# Antibody Design Against Bacterial Ribonuclease H

The target was bacterial ribonuclease H.

Target sequence: MIDSSVNTIEEFDLSREERVIEIQNLIETLRIADEIANKGYLITSSELADLMDINASAVTSRGDHWSWRNWVVSRVRREGNQILWQLEKID

Starting antibody Fv, numbered sequentially along each chain: VH: QVQLVQSGAEVKKPGSSVKVSCKASGYTFTFPHANWVRQAPGQGLEYLGIIIRPNLPPNYNEKFKGRVTITADKSTSTAYMELSSLRSEDTAVYYCAREPLTEGGSPQGMEVWGQGTMVTVSS VL: DVVMTQSPLSLPVTLGQPASISCRSSQSVQDDVGTSWLYWFQQRPGQSPRRLIYQASNRDSGVPDRFSGSGSGTDFTLKISRVEAEDVGVYYCMQSLDLPYTFGQGTKLEIK

In silico complex, binder last:
């Protein structure tokens, strides 16, 4: 009886904990993206891929202009062999 | 459906200027960027430049630097290309081209083209 | 500027036969993460250009599967497996890695 309650509590706590951590990571991602957009920072394909949690080739395969969450992502220019991207919040 | 509609044909004298408009419709956009490309009669395609963002300078093909001005008006969803000090060799069809904005990323690059604007420069 | 060189410049083809167009760039059009910024356009007589292939090998929606693109780095190929009458026109490659973007000279495809 007690073991059943404890198992239920532990299972619920672990699942809820994992969900809260995922929400915290999302909030940090959104804050970083918002700062990049507001400050007009330009970032590389690899940096943008890290922000999006995808492979860098998946960033460039999307092309010159596309939307992600609340932002428009635009290819701006090349520096050396790297592409620089700008984020702009969707109105 | 994305459409780019350009202004009508123009006949110009050498030394004058021409300004071609390119109005975007069927978009939910914040800024009407456009690539500009021209094609002289019987010739290939030649890139003029682009404006990507209102707060960044346009990028011009160095061949035309000093004569090409590219602008855009967000409130009317219209991009403009102005070519000054016209010469007879500027006789060409002028195109605007861009990609539709897609959510989640769809590979793009001059997917949609305007119908072209014939500019004839003759004395 | 990146020079794009197409061959052949004139391509007469018998209906139903394959066609192949080469595009070579004066420098790599592949970025640091492996994407080739190489595009193919078709221009039918009297019309605006139409994009066929993006990023070297990806066919646009609505483009028949007889069209295919391949290559990487500096050497690219557009193939038409079986030429149809509607394929008549001029084909251009374009690079968009470096500004200014540059086009090949064009390849005029005709039915002989």
């Amino acid at each position: 009886m007690i073991d059943s309650s404890v198992n239920t509590i532990e299972e619920f706590d672990l699942s809820r904990e994992e969900r809260v951590i995922e929400i915290q990571n999302l909030i940090e991602t959104l804050r970083i993206a918002d700062e990049i957009a507001n400050k007009g920072y330009l970032i590389t394909s690899s940096e943008l891929a890290d922000l999006m949690d995808i492979n860098a080739s998946a960033v460039t395969s999307r092309g010159d202009h596309w939307s992600w969450r609340n932002w428009v992502v635009s290819r701006v220019r090349r520096e050396g062999n790297q592409i620089l991207w700008q984020l702009e919040k969707i109105d | 459906q994305v459409q780019l509609v350009q202004s009508g044909a123009e006949v110009k004298k050498p030394g004058s200027s021409v300004k071609v408009s390119c109005k975007a419709s069927g978009y939910t956009f914040t800024f009407p960027h456009a690539n500009w490309v021209r094609q002289a009669p019987g010739q290939g395609l030649e890139y003029l430049g682009i404006i990507i963002r209102p707060n960044l300078p346009p990028n011009y093909n160095e061949k035309f630097k000093g004569r090409v001005t590219i602008t855009a008006d967000k409130s009317t969803s219209t991009a403009y290309m102005e070519l000054s000090s016209l010469r007879s060799e500027d006789t060409a069809v002028y195109y605007c081209a861009r990609e539709p904005l897609t959510e989640g990323g769809s590979p793009q690059g001059m997917e949609v083209w305007g119908q072209g604007t014939m500019v004839t420069v003759s004395s | 500027d990146v020079v794009m060189t197409q061959s052949p410049l004139s391509l007469p083809v018998t209906l139903g036969q394959p066609a192949s167009i080469s595009c070579r760039s004066s420098q790599s059009v592949q970025d640091d993460v492996g994407t080739s910024w190489l595009y193919w356009f078709q221009q039918r007589p009297g019309q605006s250009p139409r994009r066929l292939i993006y990023q070297a090998s990806n066919r646009d929606s609505g483009v028949p599967d007889r069209f295919s693109g391949s290559g990487s780095g500096t050497d690219f190929t557009l193939k038409i497996s079986r030429v149809e009458a509607e394929d008549v026109g001029v084909y251009y490659c374009m690079q968009s890695l470096d500004l200014p973007y540059t086009f090949g000279q064009g390849t005029k495809l005709e039915i002989k």

All structures and binding outcomes described here were computational estimates, and none was measured.

## Light-chain loops and heavy-chain CDR3

The first mutant combined heavy-chain Ser106→Lys with light-chain Thr35→Asp and Leu97→Met. It ranked worse than the start, which remained the parent sequence, the best design so far. Thr35 had hydrogen-bonded to target Thr60, Leu97 had rested against target Arg78, and Ser106 had grazed target Arg62. The mutant could not be placed reliably on the target, so the cause stayed unclear.

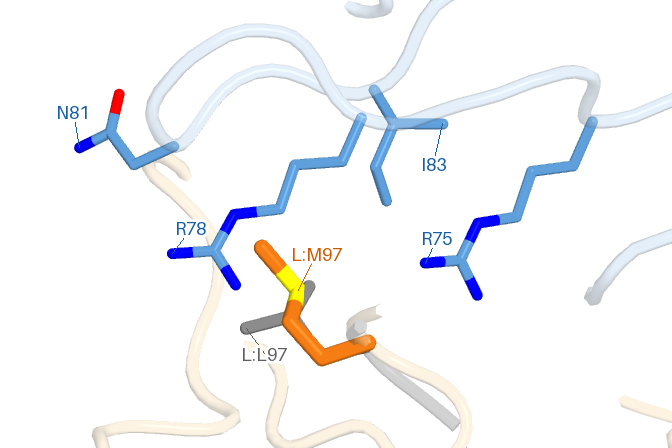
Light-chain Leu97→Met, with the old side chain gray, the new one orange, and target Arg75, Arg78, Asn81 and Ile83 blue. These views use one predicted model apiece and draw its polar contacts as dashes; the text follows the consensus of the predictions, so the two can differ.

Heavy-chain Thr102→Tyr was predicted to bind more tightly and became the parent sequence. Threonine had only brushed target Trp66 and Ser67, whereas tyrosine formed a backbone-to-backbone hydrogen bond with Ser67, suggesting a better-seated loop. Elsewhere, heavy-chain Lys74 gained a salt bridge to target Glu88, while light-chain Asp32 lost contact with target Asn81 and Gln82.

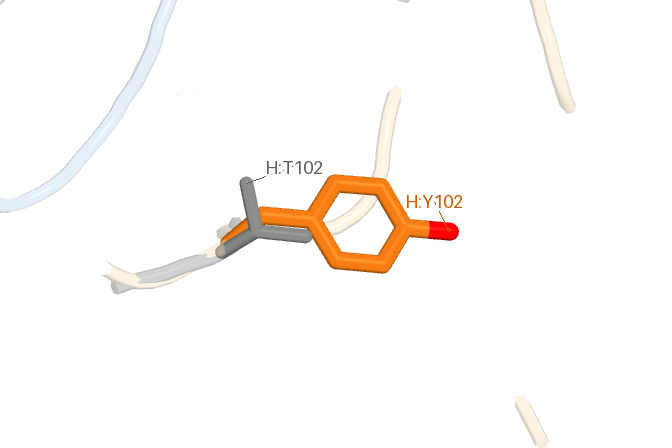
Heavy-chain Thr102→Tyr, with no target residue near enough to be drawn.

The calculation strongly disfavored heavy-chain Gly104→Ala. The glycine backbone had hydrogen-bonded to target Arg62 and Ser67. Glycine permits conformations that other residues resist, so alanine may have disturbed this loop, but its model was too uncertain to show how.

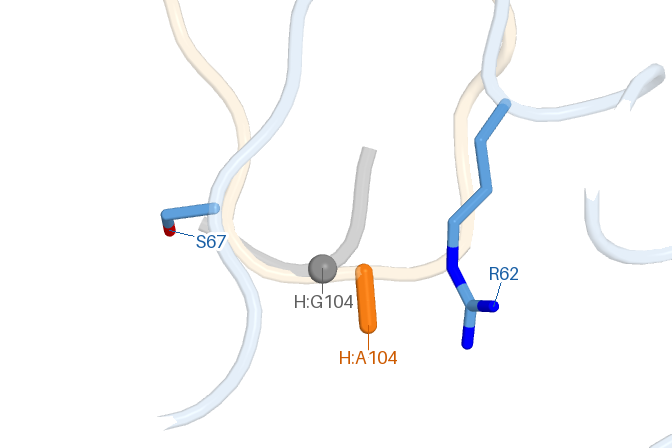
Heavy-chain Gly104→Ala beside target Arg62 and Ser67.

A mutant joining heavy-chain Glu103→Asp, Gly104→Ala and Gln108→Arg ranked far worse. Glu103 had scarcely reached target Ser67, and Gln108 had lacked a steady partner. No dependable structure emerged, but the alanine, already costly alone, was the likeliest cause.

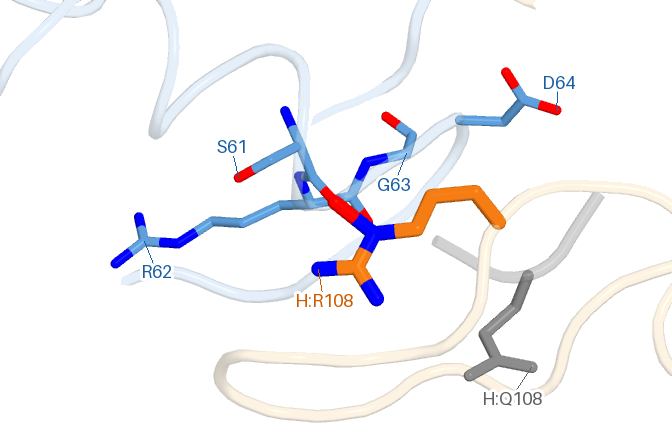
Heavy-chain Gln108→Arg near target Ser61, Arg62, Gly63 and Asp64.

Heavy-chain Arg53→Leu and Gly104→Tyr, together with light-chain Tyr39→Leu, left predicted binding about unchanged and were not kept. Leu53 still touched target Gln86 but gave up arginine's salt bridge to target Glu88. Tyr104 lost glycine's hydrogen bonds, and Leu39 lost a faint contact with target Asp64. Glycine at 104 was thus dispensable in this combination, and the contacts did not explain why tyrosine was tolerated when alanine was not.

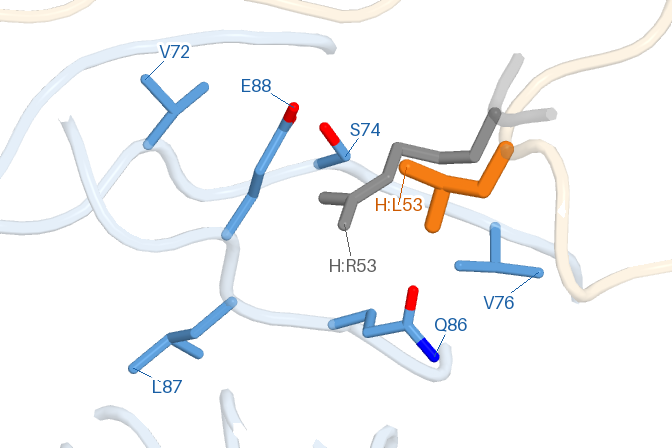
Heavy-chain Arg53→Leu with target Val72, Ser74, Val76, Gln86 and Glu88.

With heavy-chain Gly105→Val, the antibody was predicted to bind more weakly. Glycine had lightly touched target Arg62 and Trp66. A branched side chain may have crowded the loop or restricted its turn, though no reliable model was available to confirm either.

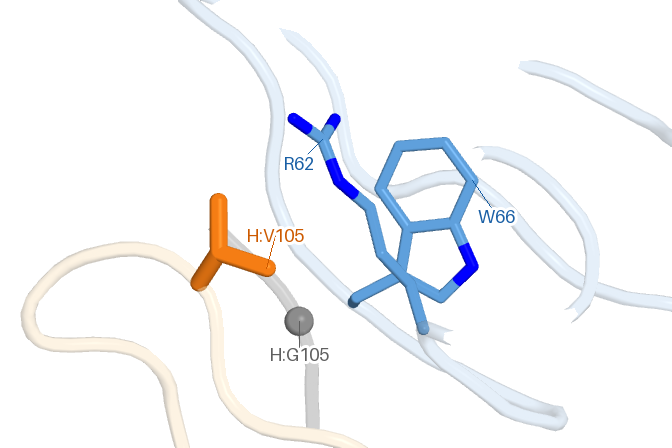
Heavy-chain Gly105→Val next to target Arg62 and Trp66.

Light-chain Trp37→Asn, in CDR1, ranked far worse. Tryptophan had lain against target Thr60, Gly63, Arg75 and Ile83. The mutant's placement was uncertain, but a small polar amide probably could not cover the surface that the broad ring had occupied.

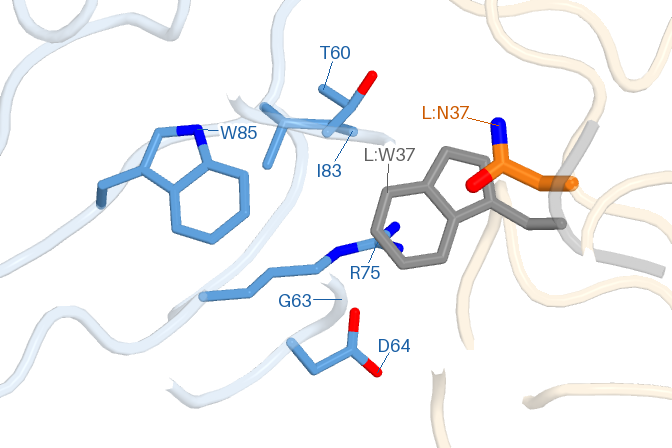
Light-chain Trp37→Asn among target Thr60, Gly63, Arg75 and Ile83.

## Charged and polar contacts around the loops

The next mutant carried heavy-chain Arg53→Ser, Glu103→Asp and Gln108→Arg. It was predicted to bind far more tightly, and all three edits entered the parent sequence. Where glutamine had made no lasting contact, Arg108 hydrogen-bonded to the backbone of target Ser61 and lay along Arg62 and Gly63, a role suited to a long side chain tipped with hydrogen-bond donors. In CDR2, Ser53 traded the salt bridge with target Glu88 for a hydrogen bond to target Gln86, while Asp103 still only grazed target Ser67.

Heavy-chain Tyr102 also gained packing against target Arg62 and a backbone bond to target His65. No edit could be credited alone, although the earlier poor showing of Asp103 and Arg108 now pointed more firmly to the accompanying Ala104.

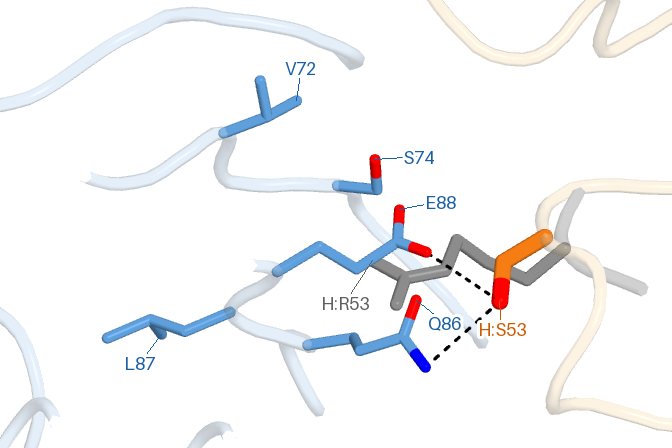
Heavy-chain Arg53→Ser with target Val72, Ser74, Gln86 and Glu88.

Heavy-chain Arg108→Asp, combined with light-chain Ser96→Gln and Asp98→Glu, was strongly disfavored. The short, acidic Asp108 kept none of arginine's contacts. Gln96 retained its backbone hydrogen bond to target Arg75 but lost the side-chain one, while Glu98 preserved the salt bridge to target Arg78. Position 108 was the leading suspect, though it was not tested separately.

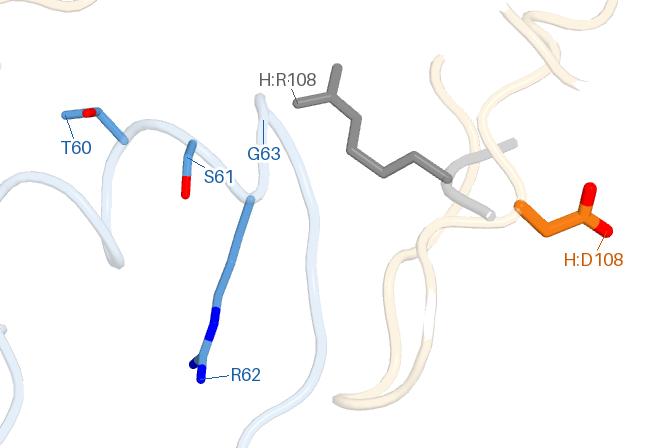
Heavy-chain Arg108→Asp beside target Thr60, Ser61, Arg62 and Gly63.

## The heavy chain at target His65 and Trp66

Heavy-chain His33→Tyr, in CDR1, was predicted to bind far more weakly. Tyrosine still leaned on target His65 but lost histidine's hydrogen bond to it. Heavy-chain Tyr102 and Arg108 lost contacts too, suggesting that a mismatch here unsettled the neighboring CDR3.

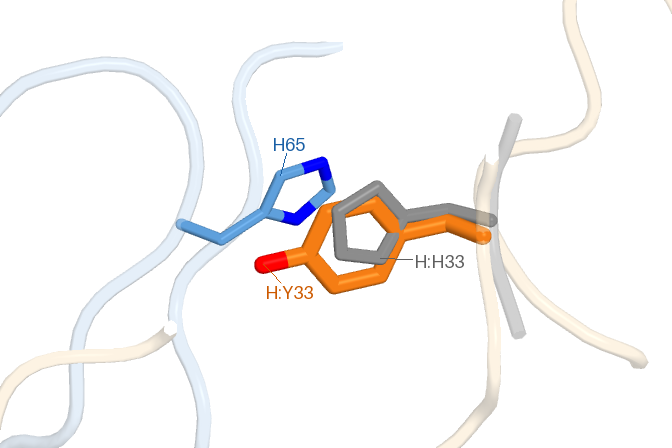
Heavy-chain His33→Tyr facing target His65.

The reversion heavy-chain Tyr102→Thr ranked worse. Threonine kept the backbone bonds to target His65 and Ser67 but lost the packing against target Arg62 and Trp66. In this parent sequence, therefore, tyrosine's advantage appeared to come from its ring, which offered those large side chains a flat surface.

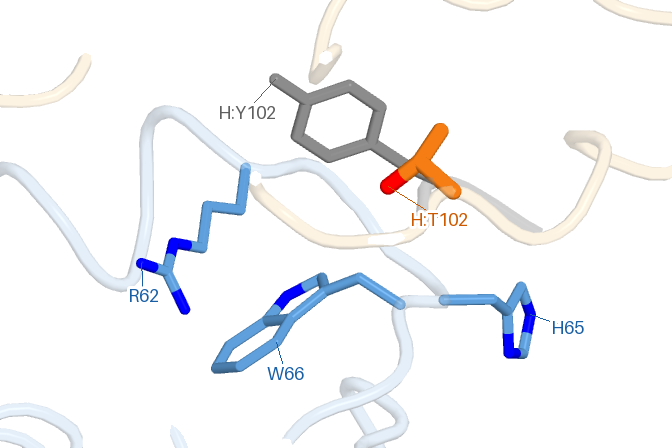
Heavy-chain Tyr102→Thr with target Arg62, His65 and Trp66.

## The light chain at target Arg75

Light-chain Ser96→Asn, in CDR3, ranked about level with the parent sequence and was not adopted. Asparagine reproduced both of serine's hydrogen bonds to target Arg75, suggesting that either small polar residue could serve.

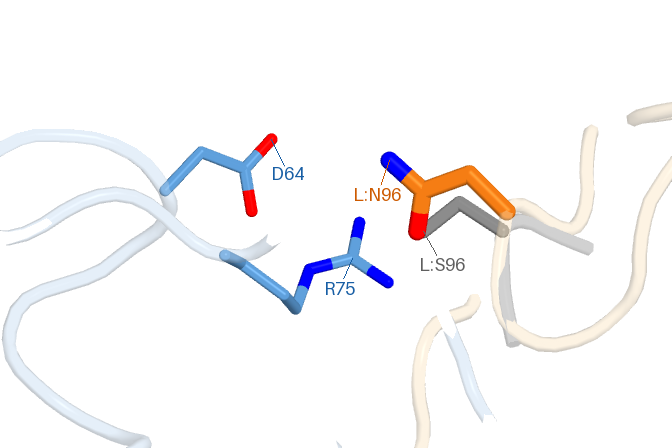
Light-chain Ser96→Asn near target Asp64 and Arg75.

Light-chain Trp37→Tyr was neither favored nor disfavored, so tryptophan stayed. Tyrosine lost contact with target Thr60 but still covered target Arg75 and Ile83. Set beside the asparagine result, this implied that an aromatic face mattered more than tryptophan's full size.

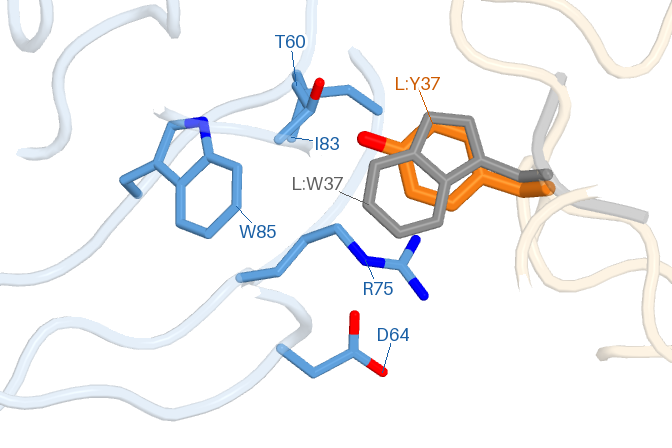
Light-chain Trp37→Tyr among target Thr60, Arg75, Ile83 and Trp85.

## The heavy chain along target Asp64 to Ser67

Together, heavy-chain Glu99→Tyr, Leu101→Tyr and Tyr102→Met ranked far worse. Replacing Glu99 removed a like-charge pairing with target Asp64, but also a hydrogen bond to that residue's backbone. Tyr101 touched target Ser67 instead of Val72, and Met102 kept its backbone bonds but lost target Arg62. Any relief from repulsion was apparently outweighed, although the edits' separate costs were unknown.

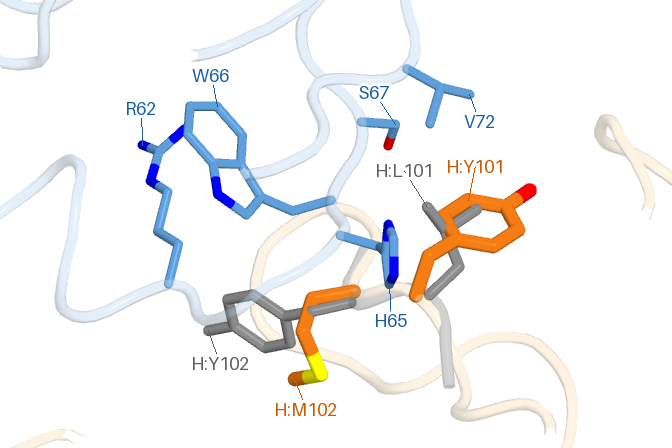
Heavy-chain Tyr102→Met and Leu101→Tyr with target Arg62, His65, Trp66, Ser67 and Val72.

For heavy-chain His33→Leu, predicted binding was much weaker. Like tyrosine, leucine touched target His65 without hydrogen-bonding to it, and heavy-chain Tyr102 again lost its packing. Two quite different replacements thus suggested that this site needed histidine's well-placed polar ring.

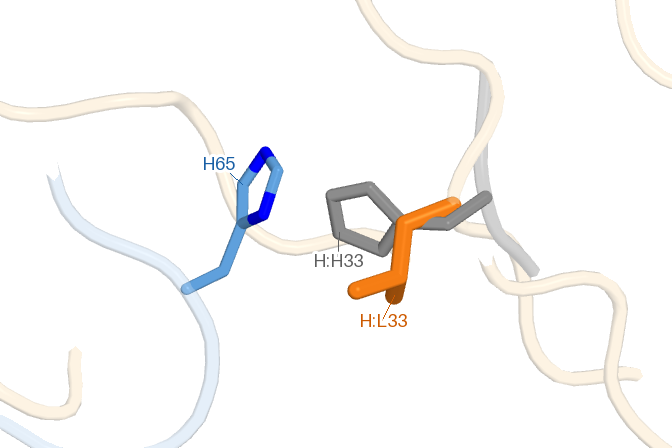
Heavy-chain His33→Leu facing target His65.

## Light-chain CDR3 and its surroundings

A mutant with heavy-chain Ser53→Lys and light-chain Trp37→Leu and Leu97→Trp was heavily disfavored by the calculation. Lys53 exchanged the hydrogen bond to target Gln86 for a salt bridge to target Glu88, and Trp97 added contacts with target Arg75 and Asn81. Leu37, however, only skimmed target Arg75 and Ile83. Losing the aromatic ring there plausibly outweighed the gains, though the other edits may also have hurt.

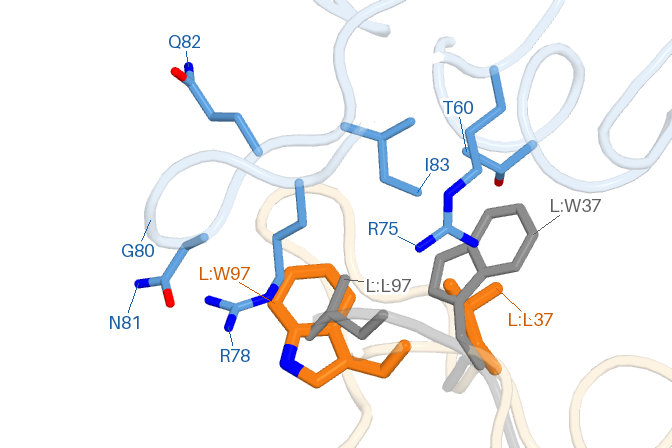
Light-chain Leu97→Trp and Trp37→Leu with target Thr60, Arg75, Arg78, Asn81 and Ile83.

Light-chain Tyr101→Glu ranked worse. Both residues made only glancing contact with target Arg75, and no salt bridge formed. Contacts shifted in the heavy chain, where His33 and Ser53 lost their hydrogen bonds to the target, but the local contacts did not explain the result.

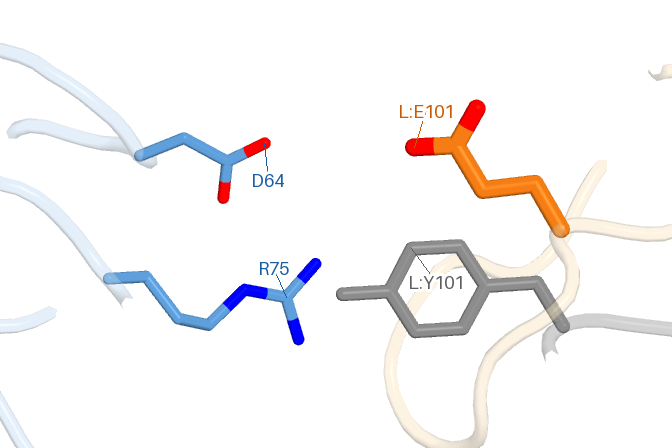
Light-chain Tyr101→Glu near target Asp64 and Arg75.

## The whole interface

The best design carried heavy-chain Arg53→Ser, Thr102→Tyr, Glu103→Asp and Gln108→Arg, with the light chain unchanged. It ranked far better than the start, and its interface was predicted with moderate confidence.

Final sequence: VH: QVQLVQSGAEVKKPGSSVKVSCKASGYTFTFPHANWVRQAPGQGLEYLGIIISPNLPPNYNEKFKGRVTITADKSTSTAYMELSSLRSEDTAVYYCAREPLYDGGSPRGMEVWGQGTMVTVSS VL: DVVMTQSPLSLPVTLGQPASISCRSSQSVQDDVGTSWLYWFQQRPGQSPRRLIYQASNRDSGVPDRFSGSGSGTDFTLKISRVEAEDVGVYYCMQSLDLPYTFGQGTKLEIK

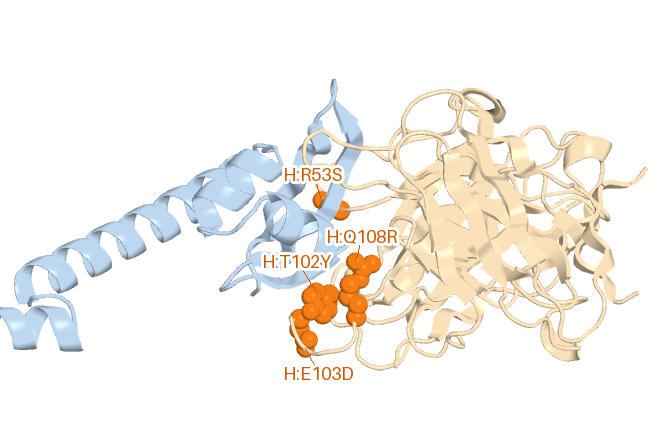
The final complex, with the target pale blue, the antibody pale orange and the edited side chains as orange spheres.

In the heavy chain, the predictions favored histidine at 33, hydrogen-bonded to target His65, and tyrosine at 102, with its ring against target Arg62 and Trp66. They also favored, as a set, a long arginine at 108 reaching the target backbone, a small polar serine at 53 facing target Gln86, and aspartate at 103. In the light chain, they favored an aromatic residue at 37 over target Arg75 and Ile83, and accepted serine or asparagine at 96. The best design also kept light-chain Asp98 paired with target Arg78.

The predictions argued against alanine at heavy-chain 104, valine at heavy-chain 105 and glutamate at light-chain 101, and a salt bridge to target Glu88 was no guarantee of a better rank. Overall, they favored well-fitted rings supported by hydrogen bonds along target Ser61 to Ser67.